# Changing a nanobody against lactoylglutathione lyase

The target is lactoylglutathione lyase: MDLLINIDVDDLAAATDFYRRAFGLRVGRRLGEGVQELLGASSPIYLLHKAAGTAAAGGAGALTTRNYRRHWTPVHIDLVVADVDLAAARALAAGAQAEGAVEDFAWGRLARFADPFGHGFCLVQFIGRGYDEIADGQAEG

The starting nanobody, numbered sequentially along its chain: QLQLVESGGGLVQAGGSMRLSCAASRNIDKYVMGWHRQAPGKQRELVAKIVVVLKRYADSVKGRFTISRDNTKNTVYLQMNSLKVEDTAVYYCAATNYETGKEYWGQGTQVTVSS

Computed backbone of the complex, before any changes:
């Protein structure tokens, strides 16, 4: 089973520029008028244009509208990088906002951010054996 | 080519304060800047790093040392308060270009803390 990443954005050109500059991703194919493929991560990332204020699927019978202001969400993307300080500098210069300090763990270093389109993401630098430093040693095979 | 020149080191009594400066030969906007130190017989260690607005400190200096930068003067500072004898070391300014990963180092400035 393969995984793809879709990210809704309110400005496709601005988002393409941000993701290129922040993470060094490459512009891939356009898929119709509203989707931009980005290459260079372990999976392609698809930026989907969804205008702010348009109707979106709601829970429990409620209609919601698309709002790209930053808020907490149950899901976010971690980007694994060789050096979190350098990656953070690049992301900040491109327009990301830091959401706290870089945190140190036995497995690595973690920095939390918001992109300009309301999405949270983290930069992760593994140190030593990465998650093996804290894993329980058994995974279902 | 980036050149870094440290200044402000010298002799200070334990409990005292000192401010180090690192002047860069050009604009530092594309660099992660930091201070490292090397005590006699020890490995060089990170003291403080400034990543745009994010700051990081070695545990041994947290609460006592403050890193800052002034991009209009292309200068990075290390304010050292409540100095201890174990802070005695050569202090080096370092810069890393976040686009290329290339590192630049100053010649170092001696800090000696006497009891």
């Amino acid at each position: 089973m393969d995984l793809l990443i879709n990210i809704d954005v309110d400005d496709l050109a601005a988002a393409t520029d941000f993701y290129r500059r922040a993470f060094g991703l490459r512009v891939g194919r356009r898929l119709g008028e509203g989707v931009q493929e980005l290459l260079g991560a372990s999976s392609p990332i698809y930026l989907l244009h969804k205008a702010a204020g348009t109707a979106a699927a709601g829970g429990a019978g409620a209609l919601t509208t698309r709002n790209y202001r930053r808020h907490w969400t149950p899901v976010h993307i971690d980007l694994v990088v060789a050096d979190v300080d350098l990656a953070a500098a690049r992301a900040l210069a491109a327009g990301a906002q830091a959401e706290g300090a870089v945190e140190d763990f036995a497995w690595g270093r973690l920095a939390r951010f918001a992109d300009p389109f309301g999405h949270g993401f983290c930069l992760v630098q593994f140190i030593g054996r990465g998650y093996d430093e804290i894993a329980d040693g058994q995974a279902e095979g | 080519q980036l050149q870094l020149v440290e200044s402000g080191g010298g002799l200070v009594q334990a409990g005292g304060s000192m401010r180090l400066s690192c002047a860069a030969s050009r604009n530092i906007d594309k660099y992660v800047m930091g201070w490292h130190r090397q005590a006699p017989g020890k490995q060089r260690e990170l003291v403080a790093k400034i990543v745009v607005v994010l700051k990081r400190y070695a545990d041994s200096v947290k609460g006592r040392f403050t890193i800052s930068r002034d991009n209009t003067k292309n200068t990075v500072y290390l304010q050292m308060n409540s100095l201890k004898v174990e802070d005695t070391a050569v202090y080096y300014c370092a810069a890393t270009n976040y686009e290329t990963g290339k590192e630049y180092w100053g010649q170092g400035t001696q800090v000696t803390v006497s009891s």

All structures and outcomes here are computational predictions about the binding interface, not measurements.

1. The first candidate is the binder's E99V variant, and the predicted verdict is a roughly equivalent binder. Position 99 lies in the CDR3 loop, where neither glutamate nor valine makes a lasting contact with the target. The negative charge appears to contribute little, and the starting design remains the running best.

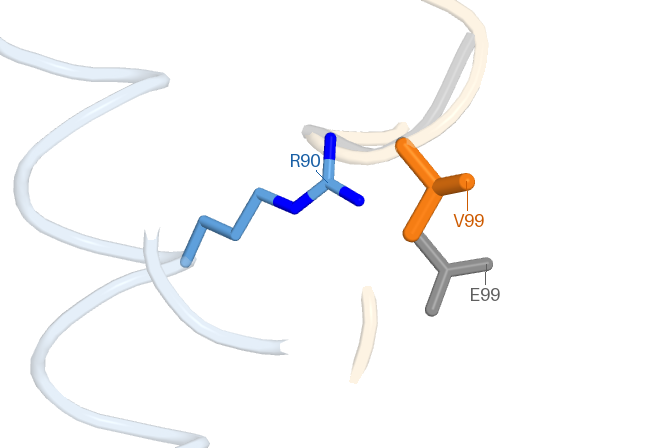
E99V is shown with target R90, with the old side chain gray, the new one orange and the target blue. Here and below, any dashes link polar atoms that lie close in one sampled model; the description keeps to bonds found in a majority of the models.

2. The predicted outcome of V32A for engagement of the target is a large loss. The binder's V32, in CDR1, rests against L86 on a target helix. With alanine, the binder cannot be placed reliably, so there are no new contacts to inspect. A lone methyl group is plausibly too short to cover that leucine.

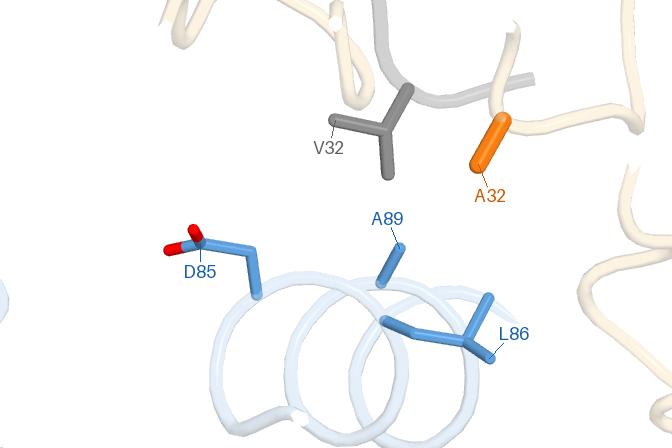
V32A is shown with target D85, L86 and A89.

3. The change is E99R, and the binder's modelled hold on the target is looser. Where glutamate has no regular partner, arginine just grazes target R90. Since valine is tolerated here, bringing two positive charges together is a likelier cause than removing the negative one.

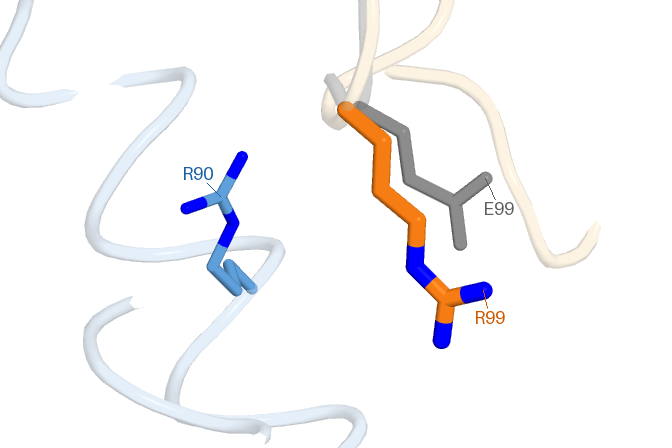
E99R is shown with target R90.

4. For V32I, predicted binding to the target is higher. Valine reaches only target L86, whereas isoleucine, one carbon larger, also meets D85 and A89, suggesting a fuller fit against the helix. Elsewhere, binder Y98 gains a backbone hydrogen bond to target R90, while binder K49, R56 and T96 lose their packing against target D85, R109 and L86, respectively. V32I enters the running best.

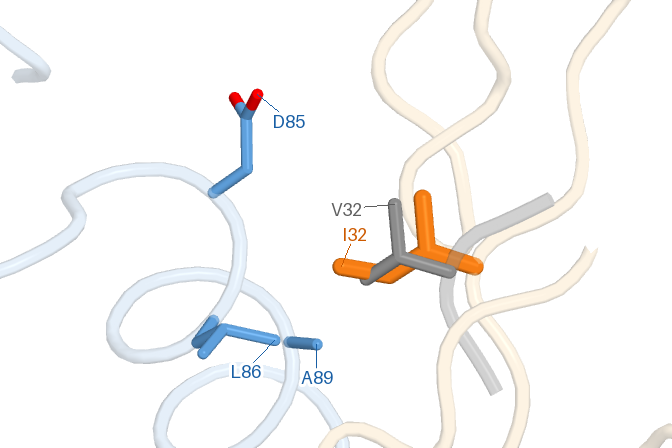
V32I is shown with target D85, L86 and A89.

5. For the V52L candidate, the computed verdict is a severely impaired binder. In CDR2, V52 sits against target A89 and L92, but the leucine variant has no dependable bound arrangement. Leucine is also hydrophobic and branches farther from the backbone, so shape may matter in this particular design, though no contacts are available to confirm it.

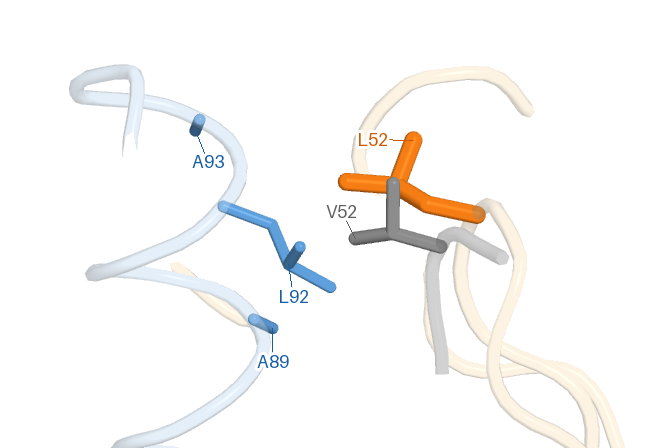
V52L is shown with target A89, L92 and A93.

6. The expected outcome of G101E for target engagement is an improvement. Glycine in CDR3 only brushes target L86; glutamate lies against it and forms a salt bridge with target R90. Its methylene groups and charged tip seem well matched to a leucine beside an arginine. Binder K49 regains packing on target D85, and binder R56 adds a salt bridge to D85 and contact with target V102, although binder Y98 leaves L86. The running best now carries V32I/G101E.

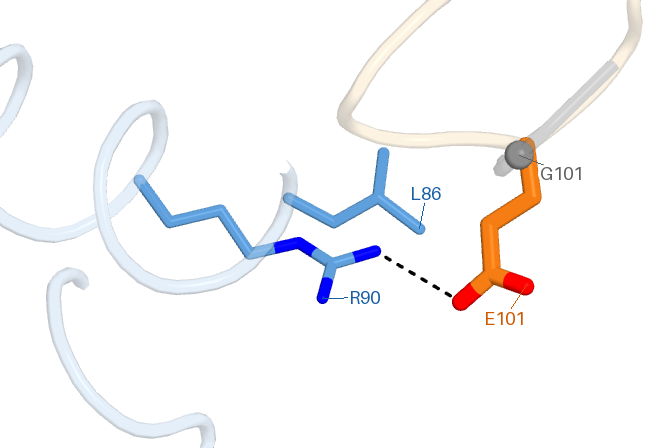
G101E is shown with target L86 and R90.

7. With the change E101I, the predicted hold on the target is looser. Isoleucine preserves the contact with target L86 but cannot pair with target R90. The comparison suggests that glutamate's charge supplies something that hydrophobic packing alone does not, and E101 stays.

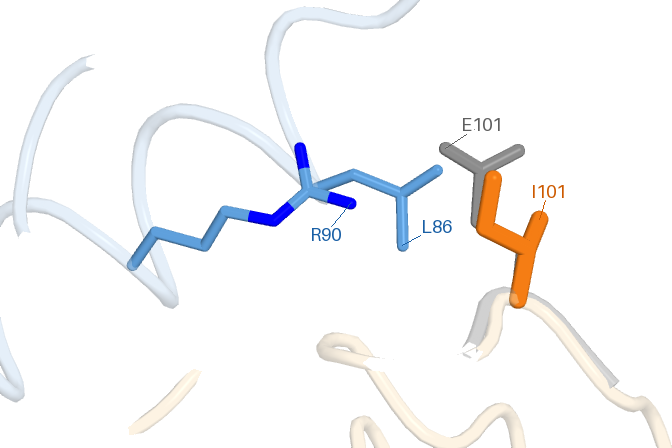
E101I is shown with target L86 and R90.

8. For V52P/E99D/E101W, computed binding is much lower. In the running best, V52 contacts target A89 and L92, E99 skims target R90, and E101 engages target L86 and R90. The candidate cannot be positioned with confidence. Proline may distort CDR2, and tryptophan cannot make the salt bridge, but the three changes cannot be judged separately.

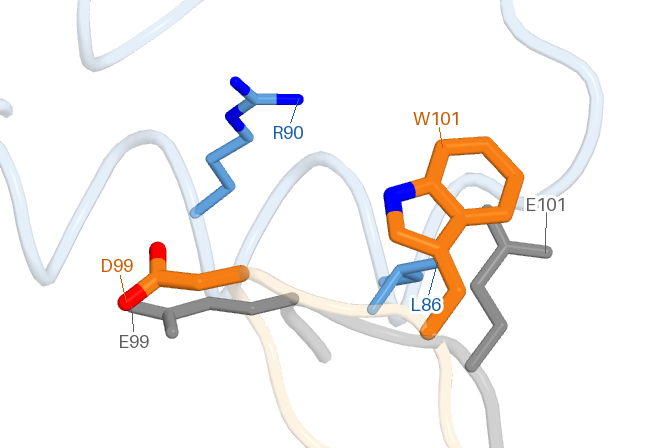
E101W and E99D are shown with target L86 and R90.

9. The K49Y variant receives a predicted verdict of a greatly impaired binder. Lysine in CDR2 both packs against target D85 and forms a salt bridge with it. Tyrosine retains the packing and makes hydrogen bonds to target D85 and R109. Those bonds apparently do not compensate for exchanging a flexible, positive side chain for a bulky, neutral one.

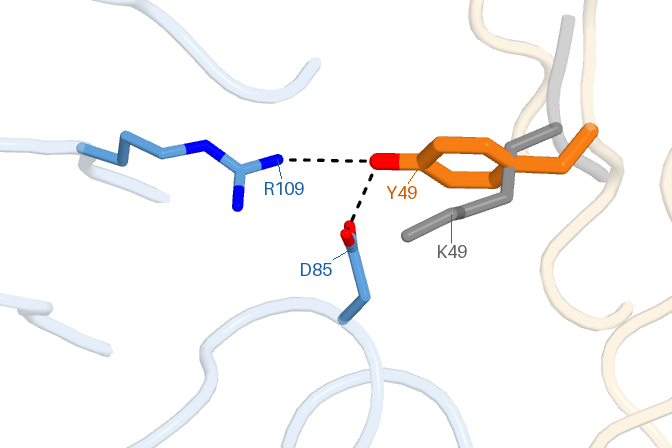
K49Y is shown with target D85 and R109.

10. The modelled outcome of I32M/N97Y/E101T is a large loss of engagement. Beforehand, binder I32 covers target D85, L86 and A89, N97 in CDR3 lightly touches L86, and binder E101 pairs with target R90. Afterwards, no trustworthy placement emerges. Removing the charge at 101 may contribute, as may the altered shapes at 32 and 97.

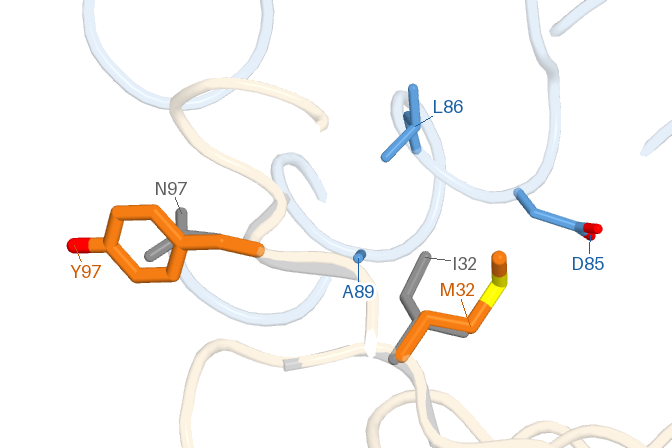
I32M and N97Y are laid onto the earlier design's pose, with target D85, L86 and A89.

11. The changes are I32L/E99R/E101A, and the expected hold is far looser. The model leaves the binder's position unresolved, so whether leucine can reproduce isoleucine's fit against target D85, L86 and A89 is unknown. Alanine removes the partner of target R90, while arginine adds a positive charge nearby. That echoes candidates 3 and 7 without isolating a cause.

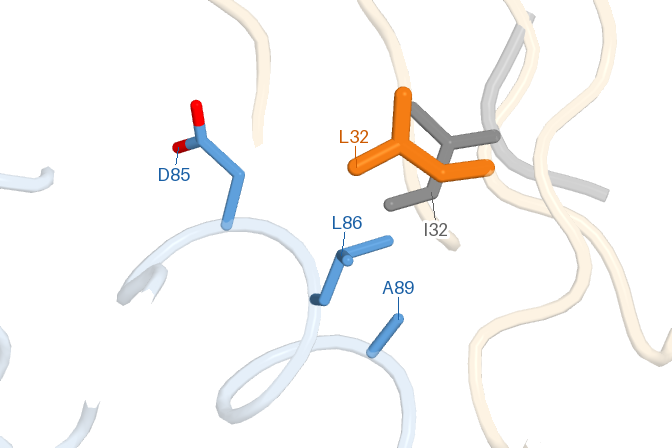
I32L is shown with target D85, L86 and A89.

12. For M33L/V52I/K55L, predicted binding is higher. Binder positions 33 in CDR1 and 55 in CDR2 have no persistent target contact before or after, and I52 keeps valine's partners, target A89 and L92. Binder V53 now also meets L92. Meanwhile, binder K49 loses its packing on target D85, and binder R56 loses its D85 salt bridge and its contact with target V102. Better hydrophobic coverage of L92 could explain the gain, but no single change earns the credit. All three join the running best.

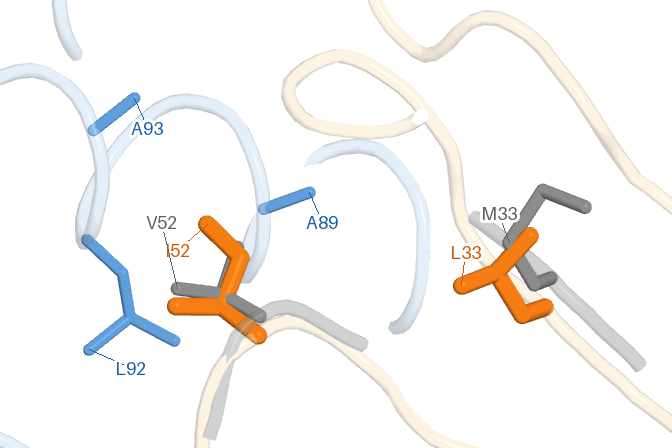
V52I and M33L are shown with target A89, L92 and A93.

13. The computed verdict on V53L/Y98L/E99Y is a badly impaired binder. In the running best, V53 leans on target L92, while Y98 in CDR3 lies over target A89 and A93 and makes a backbone hydrogen bond to target R90, which binder E99 scarcely reaches. The candidate yields no reliable complex. Losing the broad aromatic ring at 98 is one possible cause among the three changes.

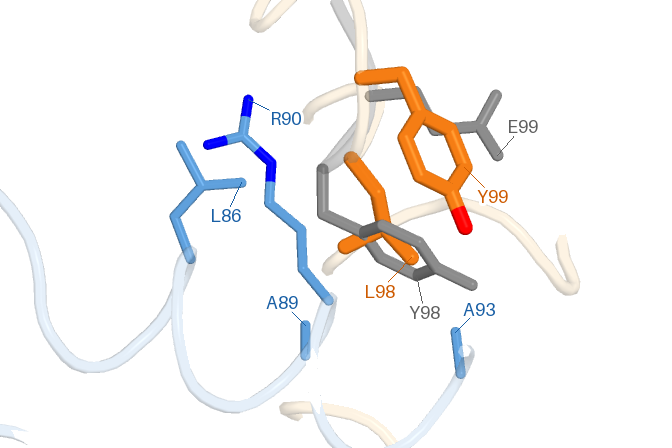
Y98L and E99Y are shown with target L86, A89, R90 and A93.

14. The predicted outcome of V51A/L54K/R56S for engagement is a heavy loss. All three positions belong to CDR2: V51 contacts target D85, A88 and A89, and L54 contacts target L92 and A98. Binder R56 forms a salt bridge with target D104 and rests against target R109 despite their like charges. The variant's placement is uncertain, but shrinking two side chains and charging a hydrophobic one could remove several supports at once.

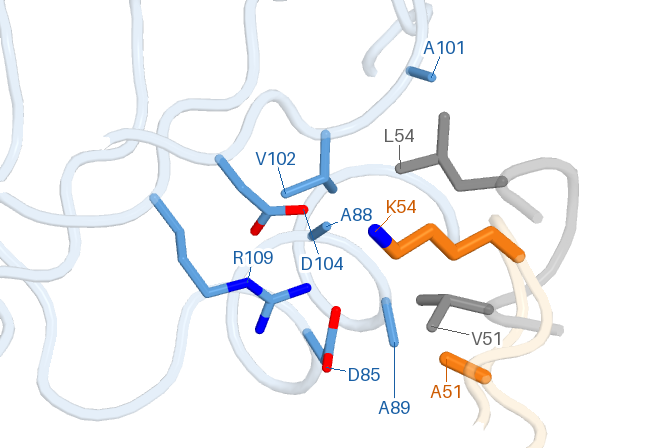
L54K and V51A are shown with target D85, A88, A89, A101, V102, D104 and R109.

15. The change is V51Y, and the modelled hold is much looser. Tyrosine keeps valine's contacts with target D85 and A88 and adds a hydrogen bond to D85, but loses target A89. Binder Y98 also gains packing on target R90. The ring probably fits this stretch of helix less well than compact valine, and, as in candidate 9, a new hydrogen bond does not guarantee a gain.

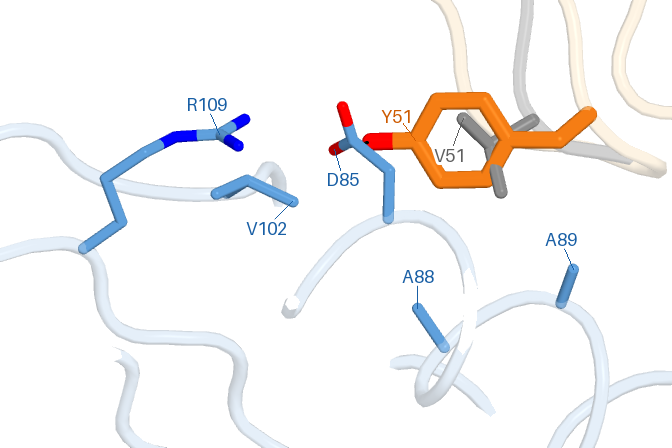
V51Y is shown with target D85, A88, A89, V102 and R109.

16. For I32R, expected binding is far lower. Isoleucine lies against target D85, L86 and A89, whereas the arginine variant finds no convincing position. Although D85 offers an opposite charge, a long, charged side chain is probably a poor match for the neighbouring leucine and alanine.

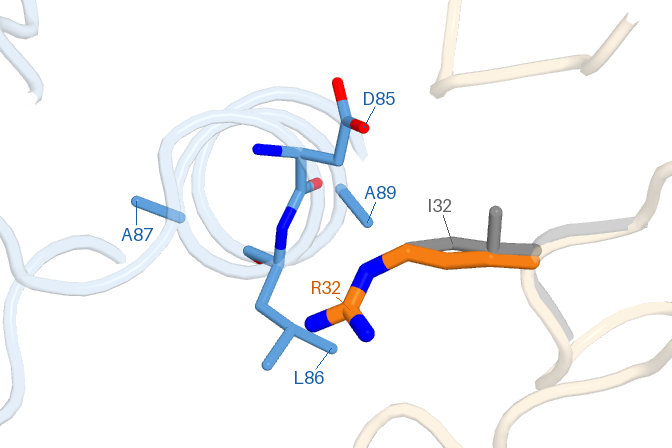
I32R is laid onto the earlier design's pose, with target D85, L86, A87 and A89.

17. The predicted verdict on I32V is an approximately equivalent binder. Restoring valine keeps target L86 but gives up D85 and A89. Elsewhere, binder K49, T96 and Y98 gain packing on target D85, L86 and R90, respectively, which may compensate. Isoleucine's advantage in candidate 4 thus seems to depend on the surrounding sequence. The running best keeps I32.

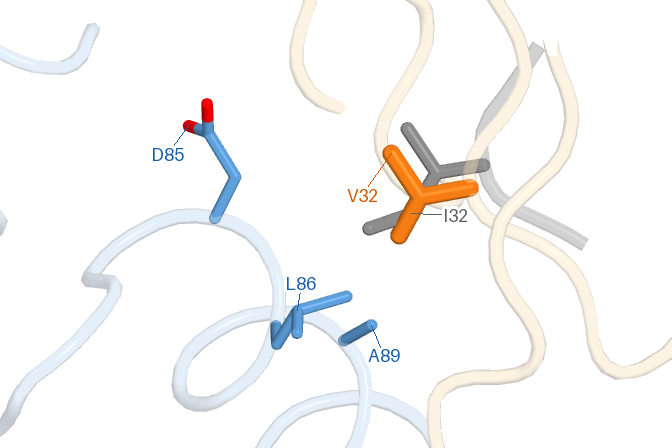
I32V is shown with target D85, L86 and A89.

18. The computed outcome of I52L for engagement is essentially no change. Leucine retains isoleucine's contacts with target A89 and L92 and also reaches target A93. This contrasts with leucine's large loss in candidate 5, before G101E, M33L and K55L are present. The rest of the binder apparently determines whether leucine is tolerated, although the contacts do not reveal how. I52 stays.

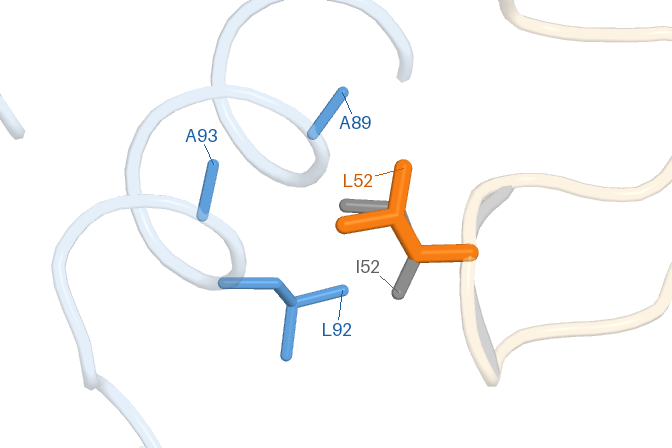
I52L is shown with target A89, L92 and A93.

The best design overall is candidate 12, which carries V32I/M33L/V52I/K55L/G101E relative to the start. It is predicted to bind far better than the starting nanobody, with moderate confidence in the modelled interface.

Its sequence is: QLQLVESGGGLVQAGGSMRLSCAASRNIDKYILGWHRQAPGKQRELVAKIVIVLLRYADSVKGRFTISRDNTKNTVYLQMNSLKVEDTAVYYCAATNYETEKEYWGQGTQVTVSS

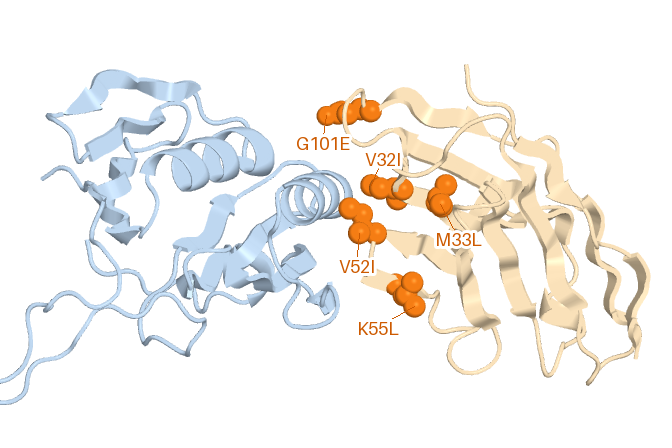
The final complex shows the target in pale blue and the binder in pale orange, with side chains that differ from the start as orange spheres.

Against this target, the predictions favor hydrophobic coverage of the helical surface from D85 to A93, supported by complementary charges. Binder position 32 suits isoleucine or valine, and position 51 suits compact valine. Position 52 takes an aliphatic side chain against target A89 and L92, with leucine acceptable in only one of the two backgrounds tried. Binder V53 and L54 extend the coverage around target L92, and binder Y98 covers target A89 and A93, though none of these three is tested alone.

Among charged residues, the clearest predicted preferences are binder K49 opposite target D85 and binder E101 opposite target R90. Binder R56 also pairs with target D104, but its separate value is untested. The predictions argue against replacing K49 or E101 with the neutral residues tried, putting alanine or arginine at binder position 32, placing tyrosine at 51, or bringing arginine at 99 close to target R90. They favor a close fit and paired charges over simply adding hydrogen bonds.